Q: How does a small protein grip helices whose exposed hydrophobic side chains lie among charged ones? It has to cover the greasy surface without stranding a charge away from water. That is the problem at this site on a thiol reductase thioredoxin from Bacillaceae.

The target sequence is: MKNWTSADFTAFLDEGRTGLAYFYTPICGTCQVASRMLEVIQAMNPNLEAGKIDLNYATELAEEYEIMSVPCLFFIKEGKVADSIYAFHSVPYLLEKINTVLM

The starting minibinder, 92 residues long, is: NRAVRLFKRLFRRRVKKHSKVARLLKGKEEEVENILGYALKLFQLLGFSKKQQRKVLKAVVRVVLVDQPVTEDEVKEVAEFLFKIVQDVKNQ

Computed backbone of the complex, before any changes:
């Protein structure tokens, strides 16, 4: 998963693109499990664009999009945040959301 | 889905006969079946190249075994076990 700055995220939306944005911090107890789930998601969807944002360096995004905690996953369709989640639940749950929201 | 049913049948039979894989996956068998059921049914795993199938299977093993210390060799061994089943499903 590519490392995105705040500007990379904004450009992704402005360009009308479809994909995932994953918000995390290096000190995050549940982010290891979330990251491994996203590894499966990316492997099963190799053409699906995805970026990860260290929220410590993107506080303006936390304010603008009201991101309350990490891990947080945005589902972006055609440059718009179509859905967001904080509870990843399971790999099957994420696969189902990708299928219904982005496909 | 025929591929999903065949995968589950082969997986259940073969995991019992492979002592190391059975030990590593103890208590995780349903999770493996659920994830790979989605991969087979919804994400067309059988249509991926062998290289991509192995990549998917390694990622699945890493998430399923997140709660225990495993070596990369152990991840590869479980992934190869699953890969052989996927090949047999594809060839049926």

A: The target offers V33, M37, V40, A43 and M44 on one helix and V91, P92 and L95 on another, with the charged R36, E39 and E96 nearby. All structures and binding outcomes discussed here are computed, not measured.

Q: What does V66K do to the binder?

A: Predicted affinity falls steeply. V66 sits in a binder loop against target V33 and R36. Lysine would bring a positive charge near that arginine, a plausible cause, but the modelled complex is too uncertain to show its contacts.

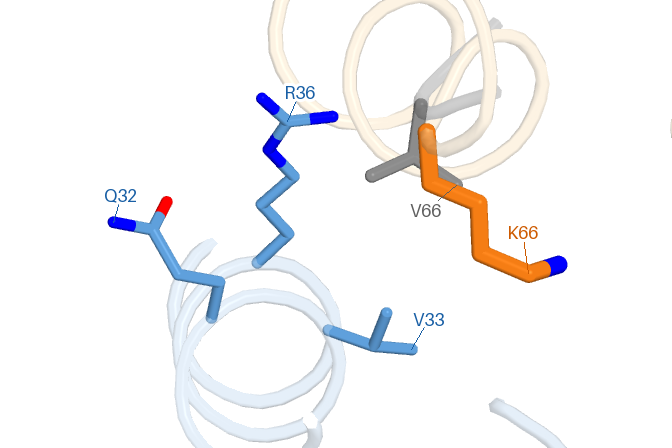
Binder mutation V66K beside target Q32, V33 and R36, with the old side chain gray, the new one orange and target residues blue. Dashes in these pictures mark polar contacts in a single prediction; the text counts only contacts that most of the models share.

Q: What about I35M with F48S?

A: This design is predicted to bind far worse, and it has no reliable placement. In the starting binder, I35 in helix 3 rests on target V91 and P92, while the loop residue F48 covers target M44. Serine would give up that cover and methionine is more flexible than isoleucine, so either could be responsible.

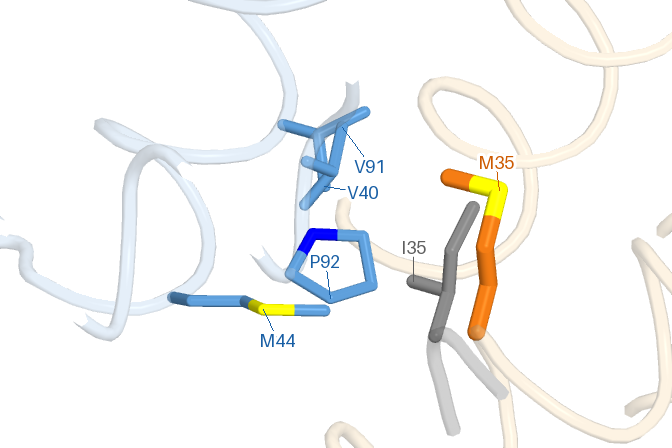
Binder mutation I35M near target V40, M44, V91 and P92.

Q: And A59M?

A: It is expected to hurt badly. Binder A59, in helix 5, lies against target E39 and V40. Alanine lets helices approach closely, so methionine may simply not fit, though there is no trustworthy structure to confirm it.

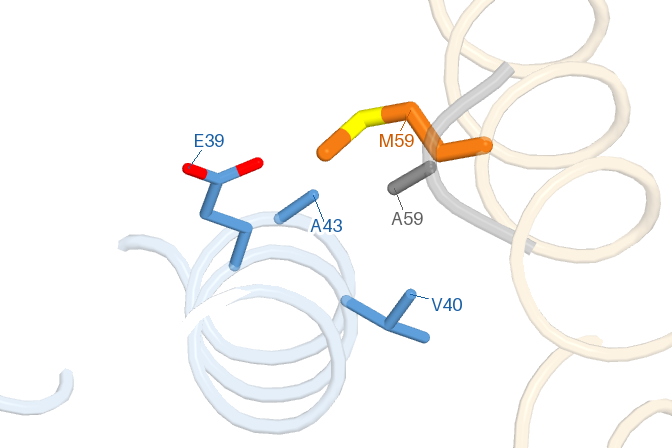
Binder mutation A59M facing target E39, V40 and A43.

Q: How does the polar A59Q compare?

A: Predicted binding is again greatly reduced from the start, with the binder's position unresolved. Glutamine could in principle hydrogen-bond to target E39. Since polar and nonpolar replacements both lose, size looks like the shared problem.

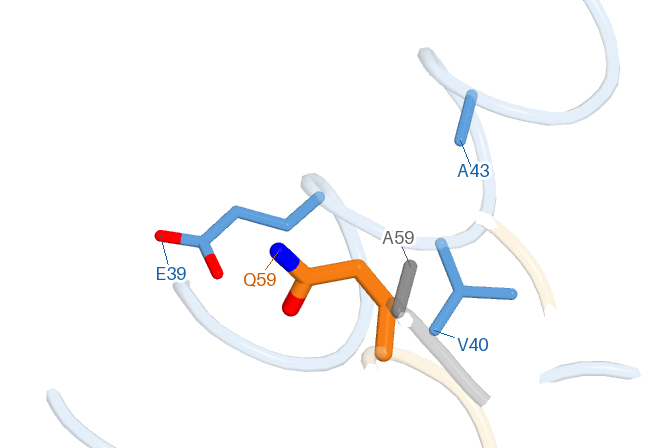
Binder mutation A59Q facing target E39, V40 and A43.

Q: What happens with N34L and F43Y?

A: Together they are predicted to be neutral, so the start remains the best design so far. In binder helix 3, N34 only grazes target P92, whereas leucine settles against it. In helix 4, F43 contacts target N45, L95 and M103; tyrosine trades M103 for target M44 and hydrogen-bonds to the L95 backbone. These new contacts bring no evident net gain.

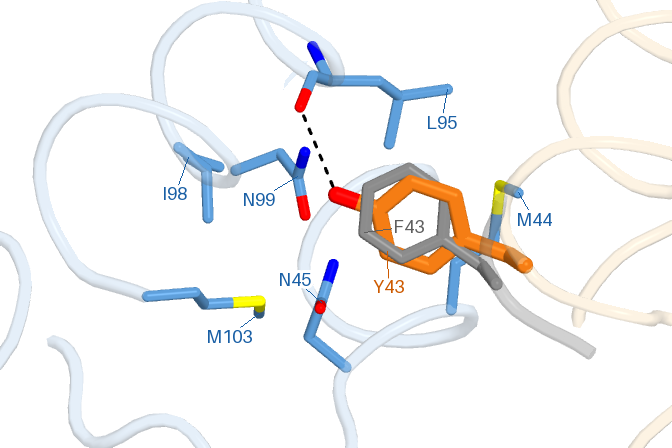
Binder mutation F43Y among target M44, N45, L95 and M103.

Q: And I35V with V66R?

A: The pair is predicted to be strongly deleterious, and no dependable complex emerges. Valine shortens the side chain that reaches target V91 and P92, while arginine puts a positive charge near target R36. That echoes V66K, but the two mutations cannot be separated here.

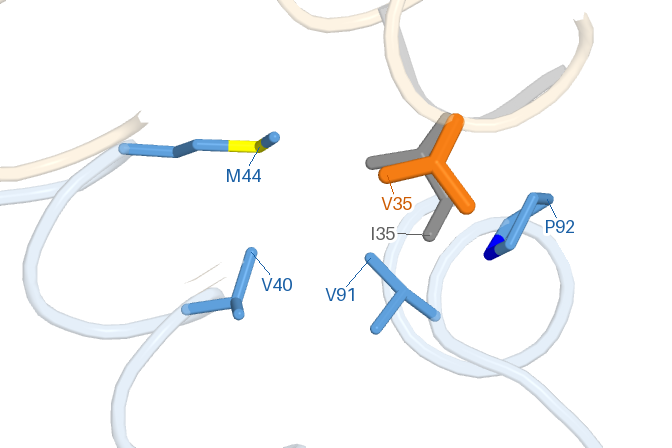
Binder mutation I35V near target V40, M44, V91 and P92.

Q: What about V56M with A59K?

A: Predicted affinity drops sharply. These neighbours on one face of binder helix 5 normally meet target A43 and M44, and E39 and V40, respectively. Lysine might pair with E39, but two longer side chains could also push the helices apart. Their actual contacts are uncertain.

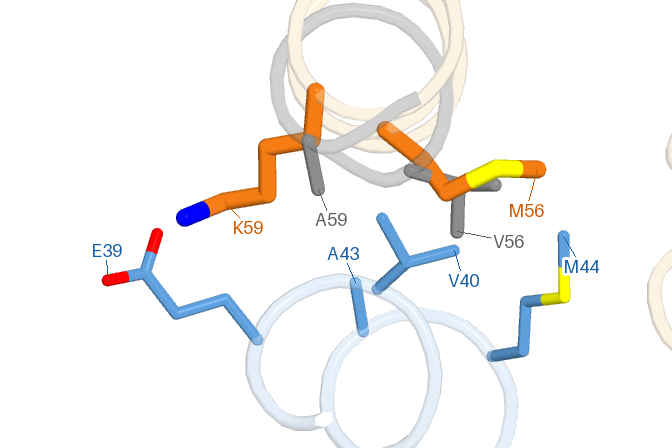
Binder mutations V56M and A59K opposite target E39, V40, A43 and M44.

Q: What does N34M do alone?

A: It is predicted to bind worse. Methionine makes fuller contact with target P92 than asparagine does, but other contacts shift. Binder L42 replaces binder A39 against target M44, and binder Q52 loses its hydrogen bond to the backbone of target A43. The local gain may cost a better fit elsewhere.

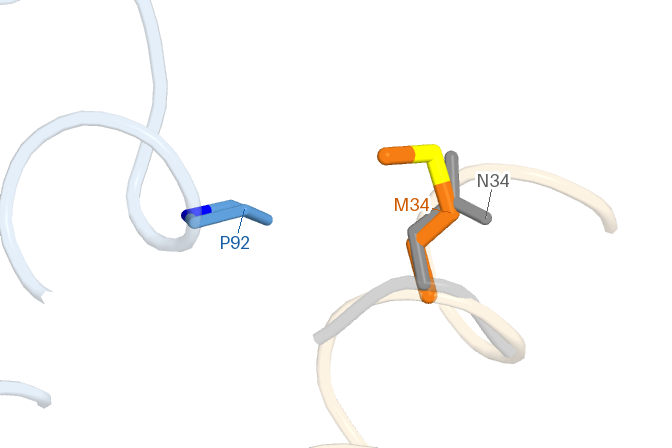
Binder mutation N34M beside target P92.

Q: And Y38F, which removes just a hydroxyl?

A: Predicted binding is much reduced. Either ring in this binder loop lies on target P92 and L95. As with N34M, binder L42 takes over from A39 on target M44 and the Q52 hydrogen bond disappears. The hydroxyl appears to matter, although these contacts do not explain so large a loss.

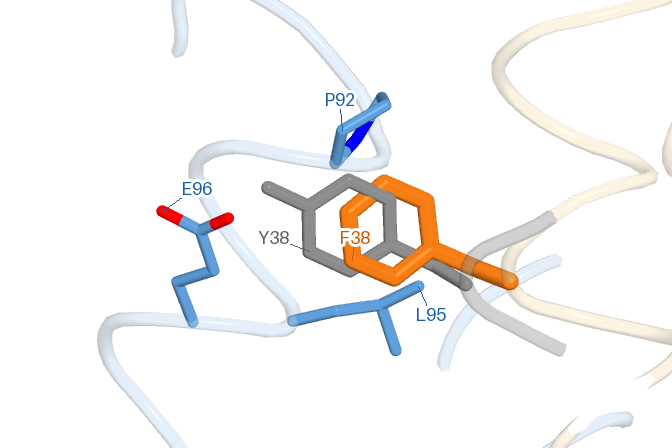
Binder mutation Y38F near target P92, L95 and E96.

Q: How about F43L with A59E?

A: This combination is expected to hurt greatly, and it leaves the binding geometry undetermined. Leucine replaces the ring that touches target N45, L95 and M103. Glutamate adds bulk and negative charge beside target E39, which makes it the likelier culprit given the other changes at binder position 59.

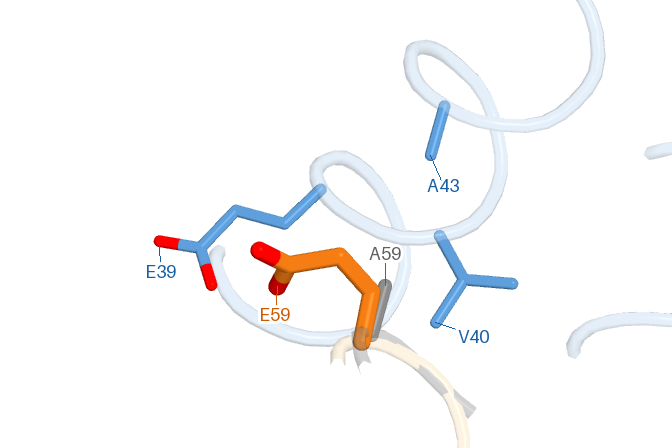
Binder mutation A59E facing target E39, V40 and A43.

Q: What about A59S with V66L?

A: The design is predicted to bind far worse. Serine still meets target E39 and V40, and leucine still meets target V33 and R36. However, the hydrogen bond from binder Q52 to target A43 is lost, as is the backbone hydrogen bond between binder R62 and target R36. Binder L42 again displaces A39 on target M44. Even modest substitutions may disturb how helix 5 sits.

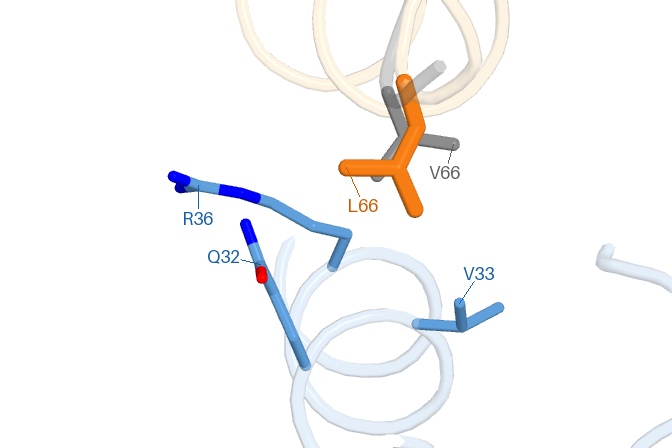
Binder mutation V66L beside target Q32, V33 and R36.

Q: And F43V?

A: Predicted affinity rises, making this the best design so far, and F43V is carried forward. Valine gives up the ring's contacts with target N45, L95 and M103 and rests on target M44 instead. A smaller side chain may let binder helix 4 seat more comfortably, even though it reaches less of the target.

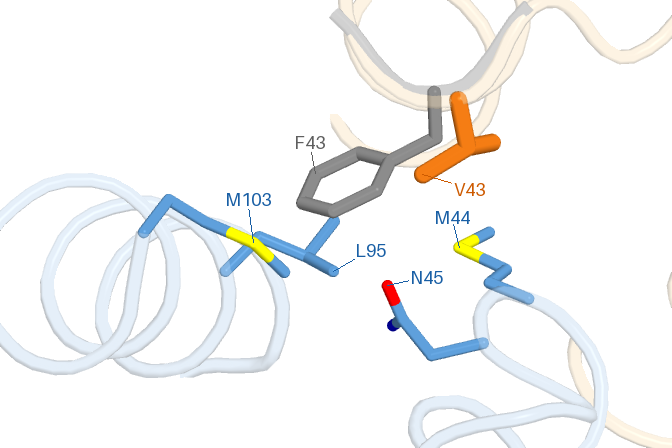
Binder mutation F43V among target M44, N45, L95 and M103.

Q: On that background, what does V66I do?

A: Predicted binding is essentially unchanged, and the mutation is not kept. Isoleucine touches target Q32, V33 and R36, just as valine now does, and binder L42 picks up target L95. Both side chains are hydrophobic and branch at the beta carbon, which may explain the tolerance.

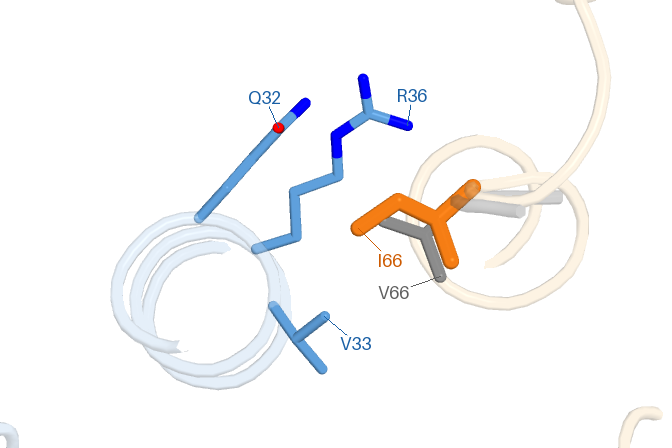
Binder mutation V66I beside target Q32, V33 and R36.

Q: What about Q52F with L65R?

A: They are predicted to be highly deleterious, with no credible docking. Both sit in binder helix 5. Phenylalanine cannot make glutamine's hydrogen bond to the target A43 backbone, and arginine adds positive charge where leucine only brushes target R36. Either could contribute.

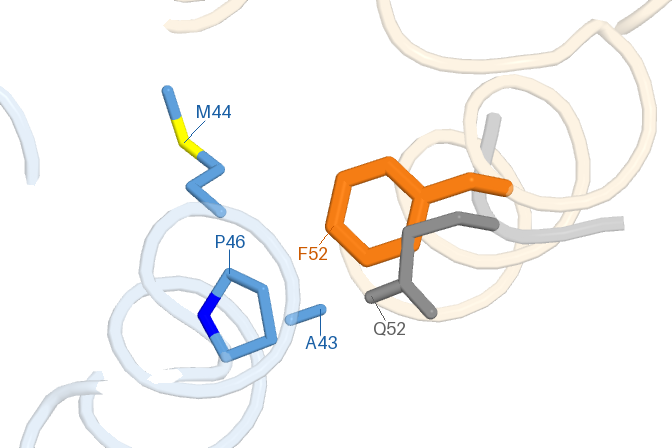
Binder mutation Q52F near target A43, M44 and P46.

Q: And K41F with F48H?

A: Predicted binding is improved, and both join F43V in the best design so far. K41 in binder helix 4 has no lasting target contact, but phenylalanine reaches V40, M44, V91 and L95, bridging both target helices. Histidine keeps the contact F48 makes with target M44 and adds a hydrogen bond to its backbone.

The surroundings adjust too. Binder L40 gains target L95, and binder Q44 lies against target M44 and hydrogen-bonds to its backbone. Binder I35 leaves target P92, while binder A39 and V43 leave M44. Hydrophobic burial and new hydrogen bonds could both help, so neither mutation gets sole credit.

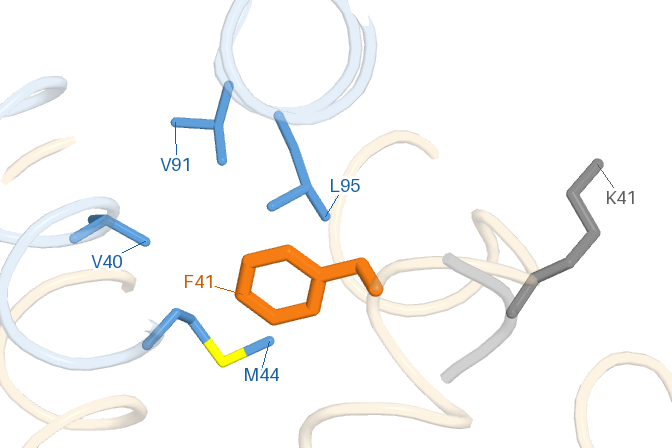
Binder mutation K41F among target V40, M44, V91 and L95, with the old binder superimposed on the new pose.

Q: What does V63K do to this design?

A: Predicted affinity plunges. V63 in binder helix 5 nestles against target R36 and M37. Lysine would put a charge into a hydrophobic contact beside an arginine, though without a reliable complex this is an inference.

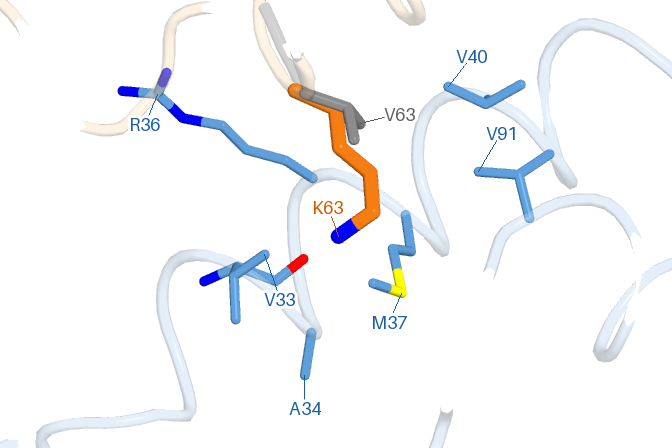
Binder mutation V63K, overlaid on the earlier design's pose, near target V33, R36, M37 and V40.

Q: What if Q52R accompanies V63K?

A: That too is predicted to bind far worse than the best design so far, with no settled arrangement. Arginine changes the residue that hydrogen-bonds to target A43, but V63K alone is enough for a large loss, so this says little about Q52R.

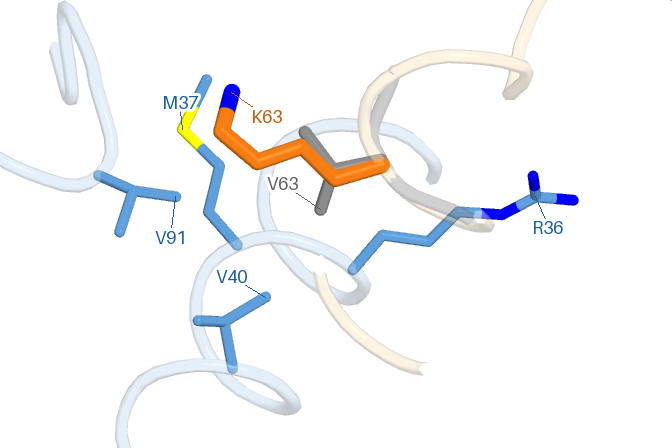
Binder mutation V63K near target R36, M37, V40 and V91, with the variant placed on the earlier design's pose.

Q: How about R62M with V66A?

A: The pair is expected to hurt severely, and its contacts cannot be assigned. R62 in binder helix 5 has a backbone hydrogen bond with target R36, and in the starting design it also forms a salt bridge with target E39. Methionine removes that charge, while alanine shrinks the surface offered to target Q32, V33 and R36. Either loss may matter.

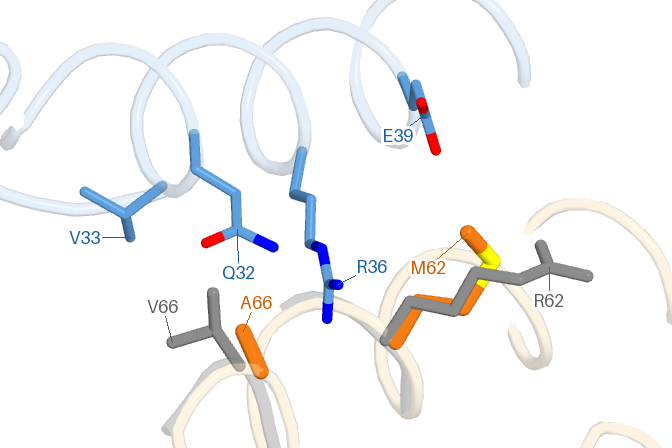
Binder mutations V66A and R62M, overlaid on the earlier design's pose, beside target Q32, V33, R36 and E39.

Q: And G47A with V63K?

A: Predicted binding is far weaker, and the binder's placement is doubtful. G47 in binder helix 4 makes no consistent target contact. Lysine again replaces the valine against target R36 and M37, which probably masks whatever alanine does.

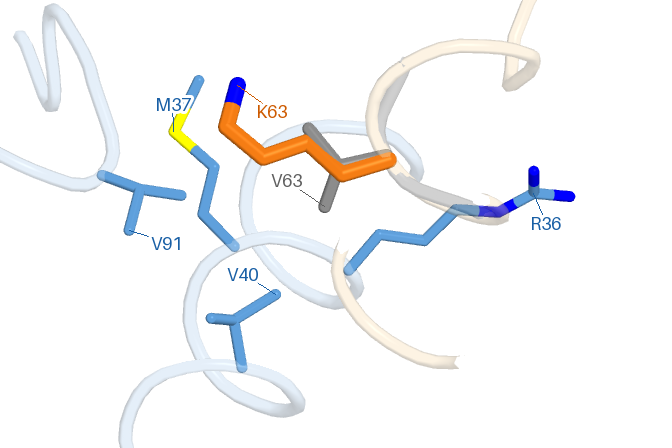
Binder mutation V63K beside target R36, M37, V40 and V91, shown on the earlier design's pose.

Q: Which design is best overall?

A: The one carrying K41F, F43V and F48H. It is predicted to bind far better than the start, and its interface is modelled with confidence.

Its sequence is: NRAVRLFKRLFRRRVKKHSKVARLLKGKEEEVENILGYALFLVQLLGHSKKQQRKVLKAVVRVVLVDQPVTEDEVKEVAEFLFKIVQDVKNQ

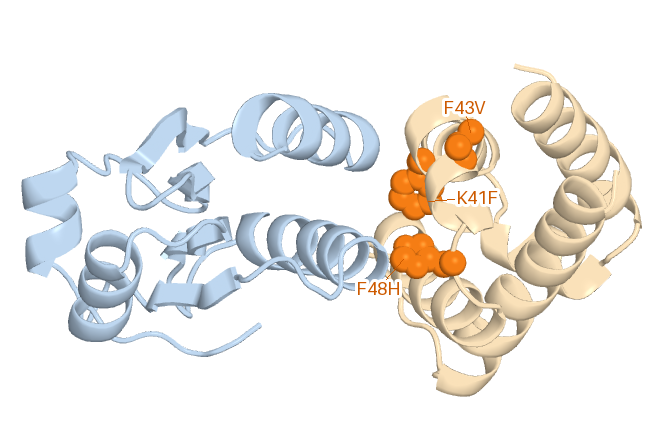
The whole final complex, with the target pale blue, the binder pale orange and side chains that differ from the start as orange spheres.

Q: So what does this target want from a binder?

A: The predictions favor a hydrophobic centre edged with hydrogen bonds. Binder F41 spans target V40, M44, V91 and L95, supported by binder I35, L40, L45, V56 and V60. Binder Q44, H48 and Q52 offer polar groups to the target backbone at A43 and M44. Tyrosine is preferred to phenylalanine at binder position 38, where it hydrogen-bonds to target E96 in the final complex.

They also favor compact side chains on the binder: valine over phenylalanine at 43, alanine at 59, valine at 63, and valine or isoleucine at 66. They argue against longer side chains at 59 and against positive charge at 63 or 66, close to target R36. An added contact is worth having only if the rest of the interface still fits.